The target is a cytochrome c from Campylobacterota. The site is mostly helical, with a basic patch, an acidic patch and exposed methionine, tyrosine and leucine side chains.

Target sequence: MKILLSILMAAMMSTSLFAADKLHKAQLQSDMRLMLNSLVDVQRAGFYNYKDGLLVSIKNLKAGLKSLKSTDAKSYLPKDHKNADRFAKKRVSMIEMYADDLSASVEDGNMDDAFDDFVLLQRQCTSCHIRLRKDF

Starting design, a three-helix minibinder of 73 residues: DERRRELKARLRSLYRQLRAARSEEEARQIQIEIDQIDVELLKSLPPPESEEEAEAREEAIEAIREMIEDLSQ

Structure prediction before any mutation:
Amino acid sequence: MKILLSILMAAMMSTSLFAADKLHKAQLQSDMRLMLNSLVDVQRAGFYNYKDGLLVSIKNLKAGLKSLKSTDAKSYLPKDHKNADRFAKKRVSMIEMYADDLSASVEDGNMDDAFDDFVLLQRQCTSCHIRLRKDF
Amino acid sequence: DERRRELKARLRSLYRQLRAARSEEEARQIQIEIDQIDVELLKSLPPPESEEEAEAREEAIEAIREMIEDLSQ
């Protein structure tokens, strides 16, 4: 009885850890797809000078930061990178700032500034991927 | 804001220079300047609207400053 109960408890704990890890990977992947699709939508709306579409797409891009902004953010980052948490905190804040700058430029009708802000925003995505992804 | 525009223009130039960097030492120095400007841009934002935003901003600035220190070694 006690041995069987101990085996069941160990199996339940192991299953729970595996399920949580899979959930975090799925949430991050979903957020990354949302950010990618939103970047494409920003560029598309910019080419058509579609102000409302630009503002919506920027909002959707910011929503894709949810996993990295959460109290569990460290669980989404590669464990073999010592400074991954610091680097991710920088990139999340810079992405938010440049997205807000971009929205303000669009609202002001200053599309030259909007283009320049979009460039800086995209640079944040690349910088994080170069640093934290093994296949870059 | 004129100063923010100047800082962002400098950043765009620095990213072009980083792409063209010929050595790790040159890239490292360019990255230090980029990180310094990012701190100045974060500090130039309006006051945070919540305690959570204030804490996140402070943590980001601290993280960047630690990264500059690491690059400077």

Every structure and binding verdict here comes from computation, not experiment.

At the start, binder helix 1 uses Arg4, Arg5, Lys8 and Arg12 to form salt bridges with the target's acidic patch (Asp101, Asp113, Asp116 and Asp117). Helix 2 and the following loop cover target Met94, Met97 and Tyr98, while helices 2 and 3 meet the basic patch (target Arg86, Lys89 and Lys90). Each mutant is built on and compared with the best design so far, which I'll call the template.

Asp38→Phe + Ala63→Glu leaves the design a far weaker predicted binder. In the template, Asp38 forms a salt bridge with target Lys90, touches target Met94 and hydrogen-bonds to target Tyr98, while Ala63 rests against target Arg86. Phenylalanine cannot make those polar interactions, but the mutant has no reliably modelled binding mode, so the cause is uncertain. Both mutations are dropped.

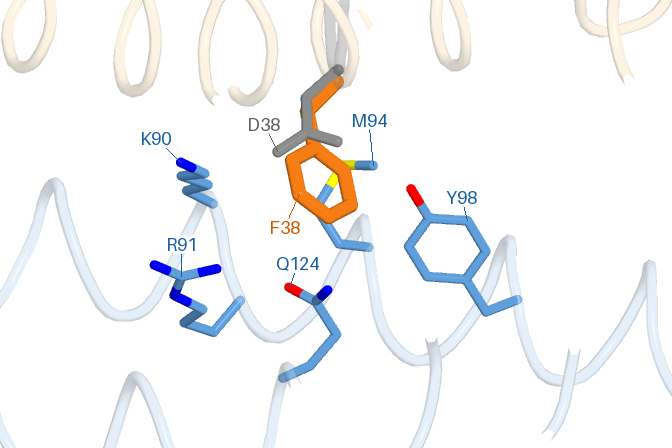
Asp38→Phe overlaid on the template's pose, with the old side chain gray, the new one orange, and target Lys90, Met94 and Tyr98 among the blue residues. Throughout, dashed lines are the polar contacts of just the one model drawn; the discussion ignores those that don't recur across predictions.

Gln31→Phe + Ala56→Ser has a neutral predicted influence on binding. Gln31 only grazes target Lys90, and Phe31 finds no lasting partner. Position 56 brushes target Ser93 as either alanine or serine. Both positions look peripheral, and the template stays.

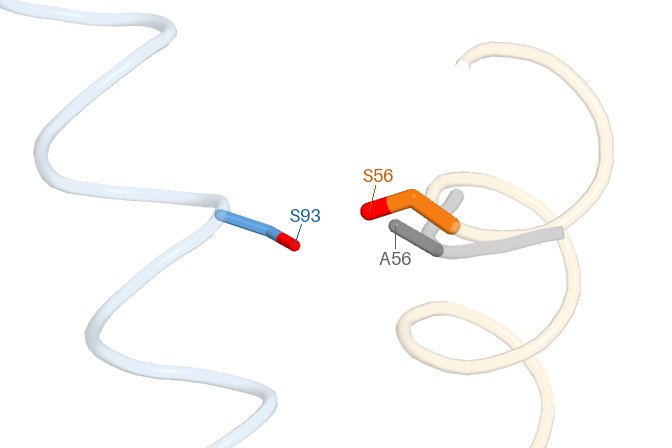
Ala56→Ser beside target Ser93.

The Asp35→Asn + Glu66→Gln mutant is expected to bind more strongly than the template. Position 35 trades its salt bridge with target Lys90 for a hydrogen bond, and position 66 gives up its salt bridge with target Arg86 but still lies against it. Amides cost less to desolvate than carboxylates, which may help, though the contacts alone don't explain the gain or say which mutation supplies it. This becomes the template.

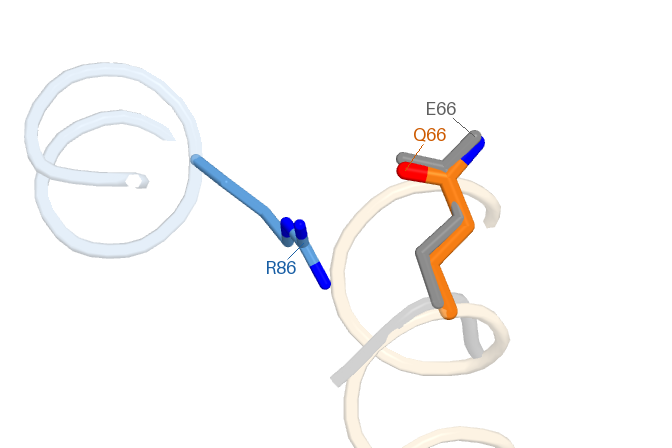
Glu66→Gln beside target Arg86.

With Arg19→Lys + Met67→Phe, the binder is a predicted hit comparable to the template. Neither side chain at 19 holds on to the target, and Phe67 covers the same target residues as methionine: Arg86, Phe87 and Lys90. The ring seems an adequate substitute, but neither mutation is kept.

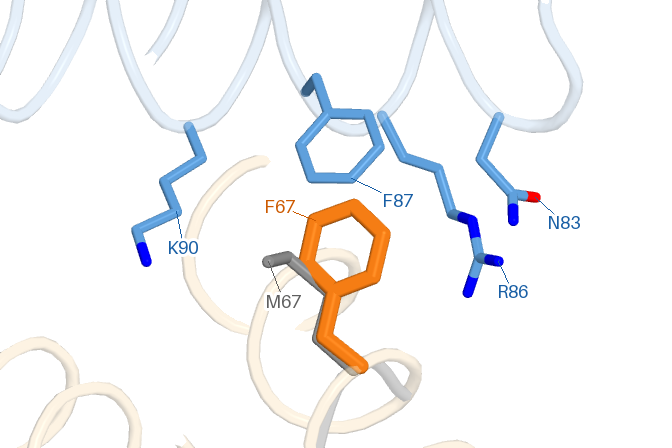
Met67→Phe with target Asn83, Arg86, Phe87 and Lys90.

Ile64→Met + Met67→Phe makes for a weaker predicted binder and is discarded. Met64 keeps isoleucine's contact with target Lys90 and also reaches target Met94, while Phe67 retains methionine's partners. Since Phe67 is tolerated in the previous mutant, suspicion falls on Met64 or the combination. An extra contact need not mean a better fit.

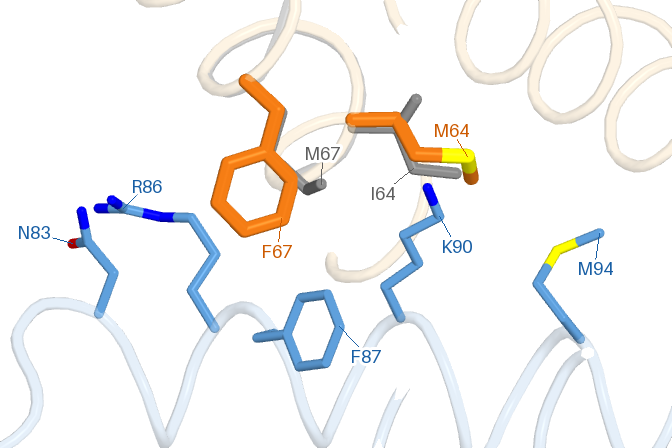
Ile64→Met + Met67→Phe with target Arg86, Phe87, Lys90 and Met94.

Ala63→His + Gln66→Arg, within the binding region, is predicted to disfavor binding. Both positions stay against target Arg86, and His63 extends to target Lys89. Elsewhere, binder Asp38 and Asp70 gain contacts with target Lys90 and Asn83, respectively, but binder Lys8 loses target Tyr98. Added bulk and positive charge plausibly suit this basic patch poorly, and the template stands.

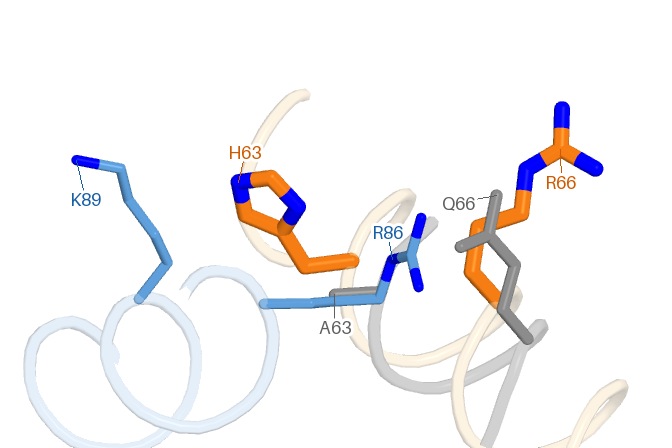
Ala63→His + Gln66→Arg with target Arg86 and Lys89.

The Ala60→Asn + Met67→Val mutant is expected to show weaker binding than the template. Ala60 only skims target Lys89 and Ser93, whereas Asn60 hydrogen-bonds to that serine. Val67, however, loses methionine's hold on target Arg86, Phe87 and Lys90. Valine is probably too short to span the gap, and both new residues are poorer helix formers. Neither is kept.

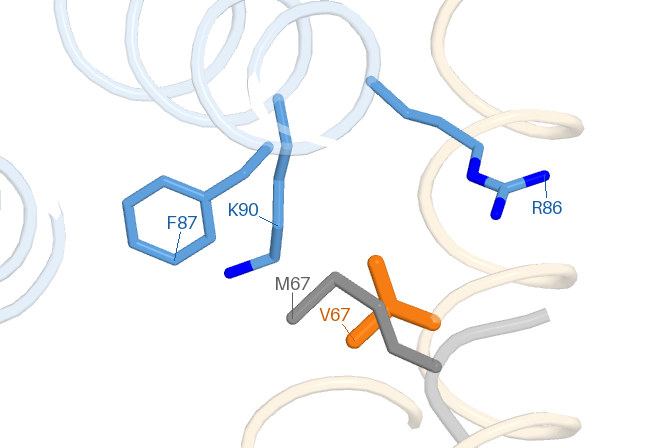
Met67→Val with target Arg86, Phe87 and Lys90.

With Tyr15→Trp + Ile64→Ala, the binder is computed to be about as good a hit as the template, which stays. The ring at 15 shifts from target Leu120 and Arg123 to target Arg123 and Ser127, and Ala64 still touches target Lys90. Binder Asp38 gains a salt bridge to target Arg91, while binder Met67 slips off target Arg86 and Lys90. Gains and losses may simply cancel.

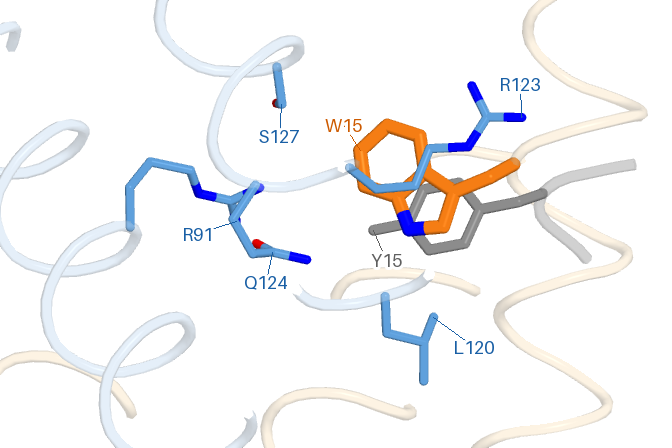
Tyr15→Trp with target Leu120, Arg123, Gln124 and Ser127.

Leu11→Ala + Lys43→Glu leaves the design a far stronger predicted binder. Leu11 only grazes target Tyr98 and Leu120, Ala11 grazes just the latter, and position 43 has no lasting target contact either way. The gains appear nearby: binder Arg12 now touches target Val119, and binder Tyr15 recovers a hydrogen bond to target Gln124 seen in the starting design. A smaller residue at 11 might let helix 1 settle better, or Glu43 might help through overall charge, but the effects can't be separated. Both go into the new template.

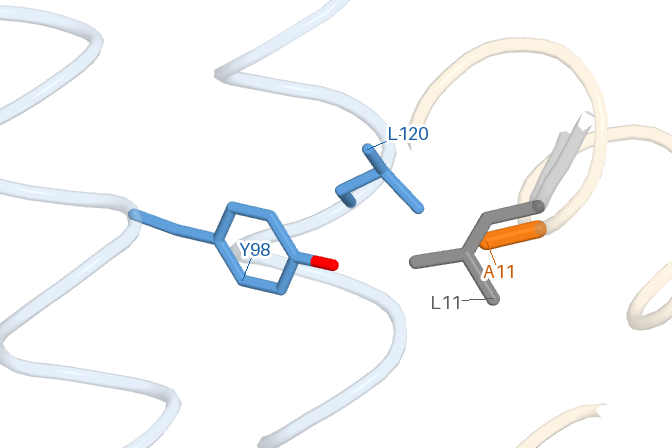
Leu11→Ala with target Tyr98 and Leu120.

Lys8→Glu + Arg16→Asn strongly disfavors predicted binding and is rejected. Lys8 bridges target Asp101 and Asp117. Glu8 still lies against target Tyr98 and Leu120, but puts a negative charge beside those aspartates. Position 16 hardly reaches target Arg123 in either form, so turning attraction into repulsion at 8 is the likelier cause.

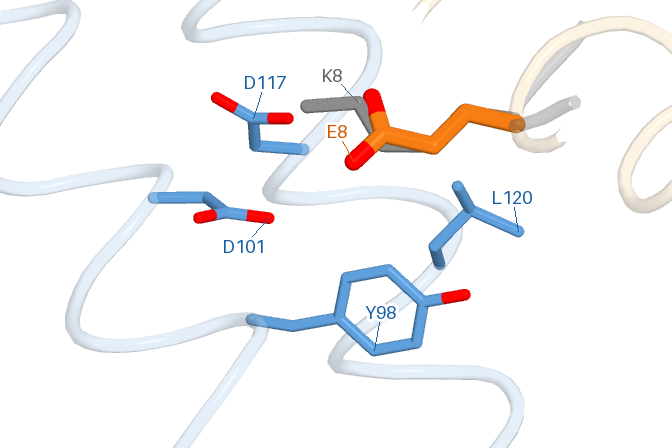
Lys8→Glu with target Tyr98, Asp101, Asp117 and Leu120.

The Ile30→Val + Met67→Phe mutant is expected to bind on par with the template. Position 30 makes no persistent target contact before or after. Phe67 adds target Asn83 to methionine's partners, with no evident net benefit, so the template is unchanged.

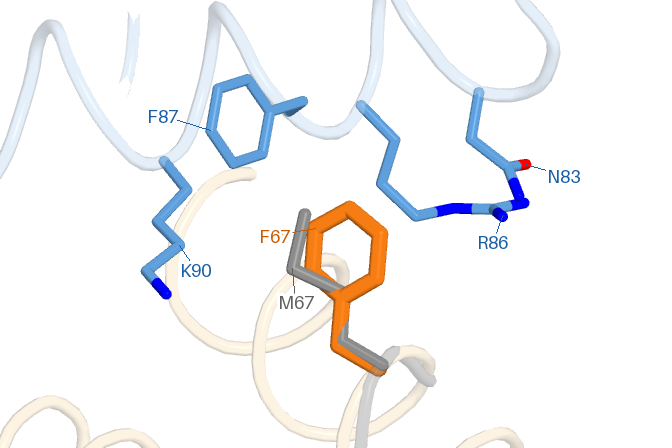
Met67→Phe near target Asn83, Arg86, Phe87 and Lys90.

With Leu45→Val + Met67→Tyr, the binder is a weaker predicted hit. Val45 keeps leucine's contact with target Met97. Tyr67 hydrogen-bonds to target Arg131 but leaves target Arg86, Phe87 and Lys90. Since phenylalanine holds that patch, the hydroxyl may be drawing the ring away, although the shorter residue at 45 could also contribute. Both are dropped.

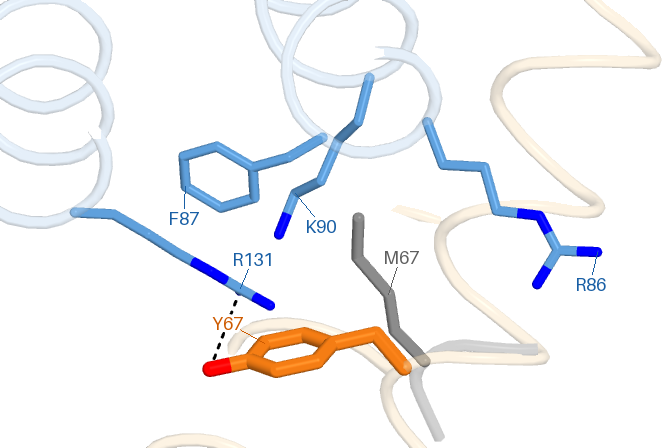
Met67→Tyr with target Arg86, Phe87, Lys90 and Arg131.

Glu33→Gln + Glu53→Ala yields a roughly equal predicted binder. Neither position engages the target steadily, with or without its charge, which probably explains the indifference. The template stays.

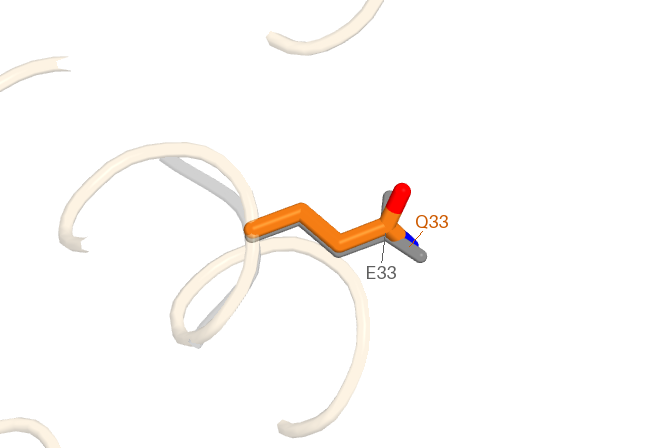
Glu33→Gln, with no target residue close enough to draw.

Glu55→Lys + Met67→Phe is modelled as neutral for binding. The charge reversal falls at a position with no stable target partner, and Phe67 again takes methionine's place against target Arg86, Phe87 and Lys90. Neither is carried forward.

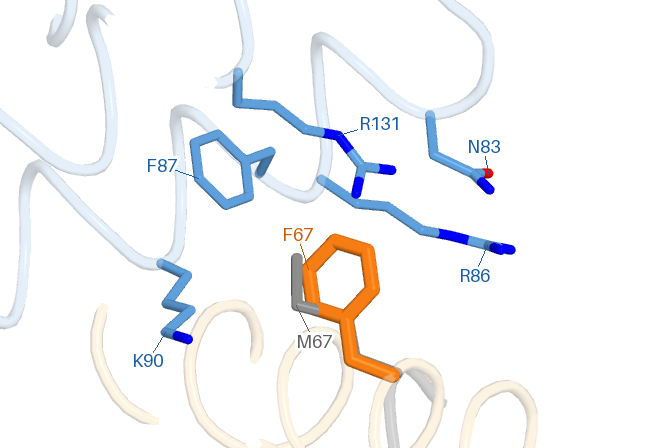
Met67→Phe with target Asn83, Arg86, Phe87, Lys90 and Arg131.

The Asn35→Glu + Leu41→Phe mutant is expected to bind far more weakly and is set aside. In the template, Asn35 hydrogen-bonds to target Lys90, and Leu41 nestles against target Met97 and Tyr98. Larger side chains might crowd this face of helix 2, but the mutant can't be placed on the target with confidence, so that is a guess.

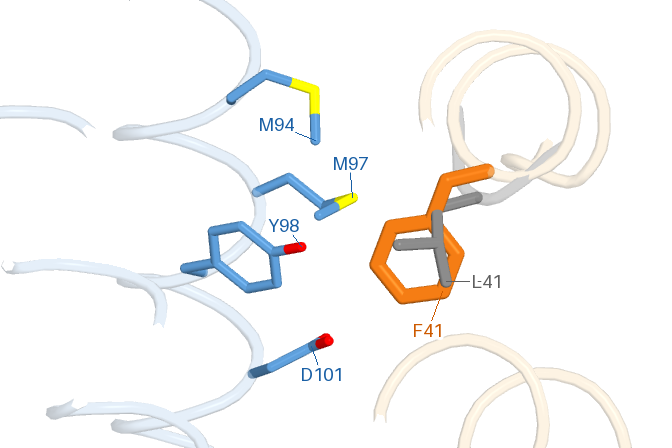
Leu41→Phe with target Met94, Met97, Tyr98 and Asp101.

With Tyr15→Asn + Met67→Gln, the binder is a much weaker predicted hit. Asn15 hydrogen-bonds to target Arg123 but loses tyrosine's contacts with target Leu120 and Gln124. Gln67 replaces methionine's packing with a hydrogen bond to target Lys90. These polar contacts apparently don't repay the lost nonpolar surface, and the template stands.

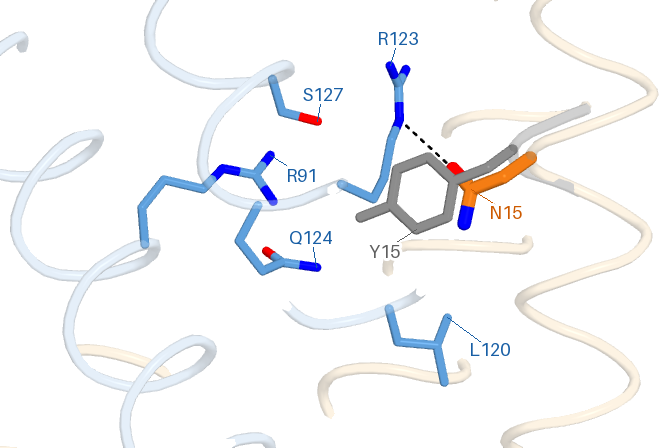
Tyr15→Asn with target Leu120, Arg123 and Gln124.

Arg16→Leu + Leu41→Val leaves the design a far weaker predicted binder. Position 16 remains at the fringe of target Arg123, while Val41 keeps target Met97 but no longer reaches target Tyr98. Leucine's extra reach at 41 probably matters, though that mutation isn't tested alone. Neither is kept.

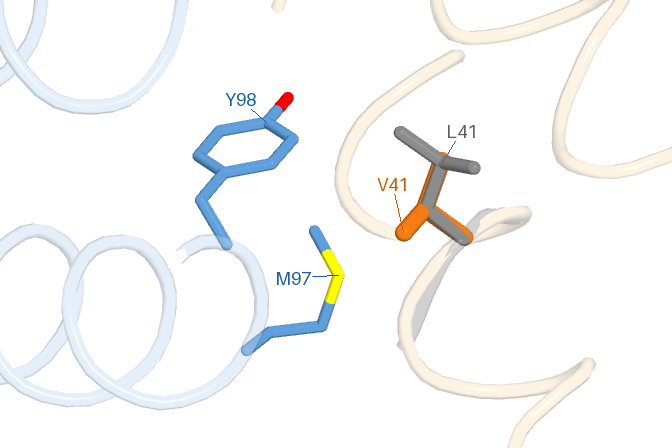
Leu41→Val with target Met97 and Tyr98.

Lys8→Arg + Ala63→Leu, within the binding region, is predicted to disfavor binding heavily. Arg8 preserves the salt bridges to target Asp101 and Asp117 but loses target Tyr98. Leu63 spreads from target Arg86 onto target Lys89 and Lys90, while binder Met67 loses target Phe87. Either the broader guanidinium at 8 or the bulk at 63 could disturb the fit, and the pair is discarded.

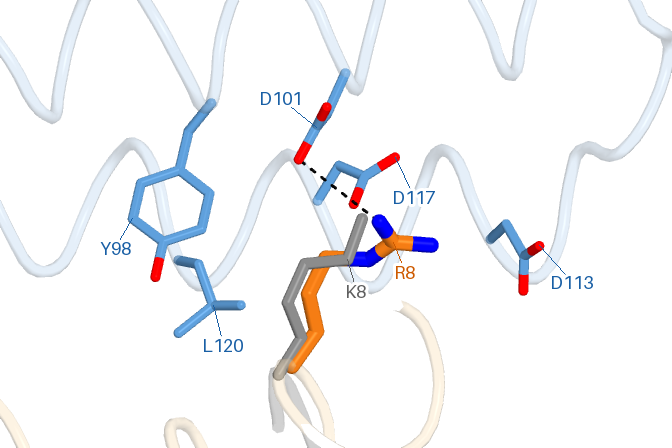
Lys8→Arg with target Tyr98, Asp101, Asp117 and Leu120.

The Arg12→Tyr + Gln66→Lys mutant is expected to bind more weakly than the template. Tyr12 keeps target Val119 but loses target Leu120 and the salt bridge to target Asp116. Lys66 stays against target Arg86, now with a like charge, and binder Leu41 loses target Tyr98. Both mutations plausibly worsen the charge match, and neither is adopted.

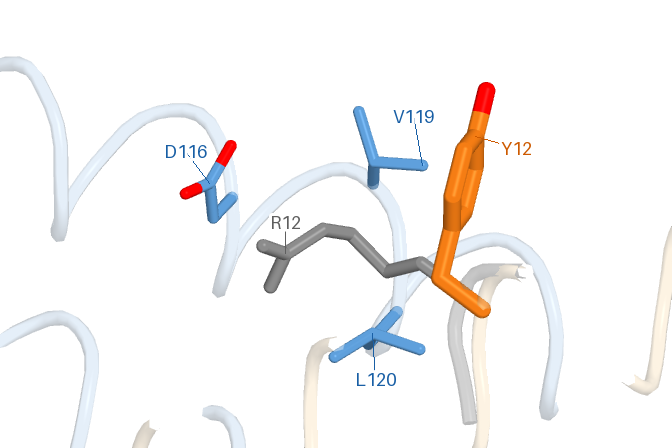
Arg12→Tyr with target Asp116, Val119 and Leu120.

The best design overall carries Leu11→Ala + Asp35→Asn + Lys43→Glu + Glu66→Gln. It is predicted to bind far better than the start, with a confidently modelled interface.

Final sequence: DERRRELKARARSLYRQLRAARSEEEARQIQIEINQIDVELLESLPPPESEEEAEAREEAIEAIRQMIEDLSQ

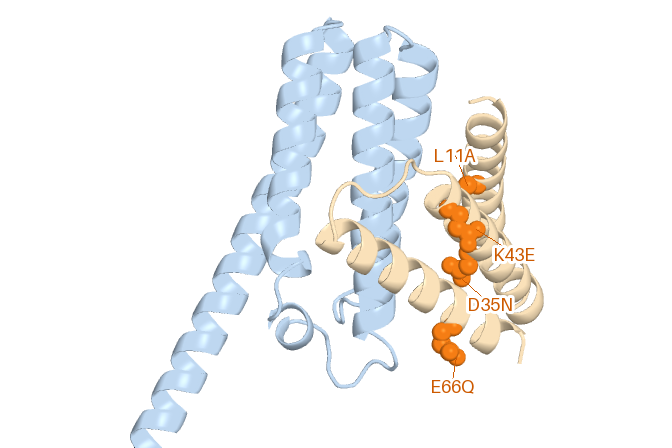
The final complex, with the target pale blue, the binder pale orange and the side chains that differ from the start as orange spheres.

For this target, the predictions favor a basic helix 1 facing the acidic patch. Binder Lys8 and Arg12 combine salt bridges with packing, supported by Arg4 and Arg5, which are never varied. The preferred nonpolar contacts come from an aromatic residue at binder position 15, leucine at 41 against target Met97 and Tyr98, and methionine or phenylalanine at 67 against target Phe87. Facing the basic patch, the favored binder keeps Asp38, a small Ala63 and neutral amides at 35 and 66. Ala11 with Glu43 gives the largest predicted gain despite little direct contact.

The predictions argue against placing like charges together (binder Glu8, or Lys or Arg at 66), enlarging 63, resizing 41, or using Phe38, Met64, Asn15, or Val, Gln or Tyr at 67. All of these mutations come in pairs, so treat each single-position preference as an inference.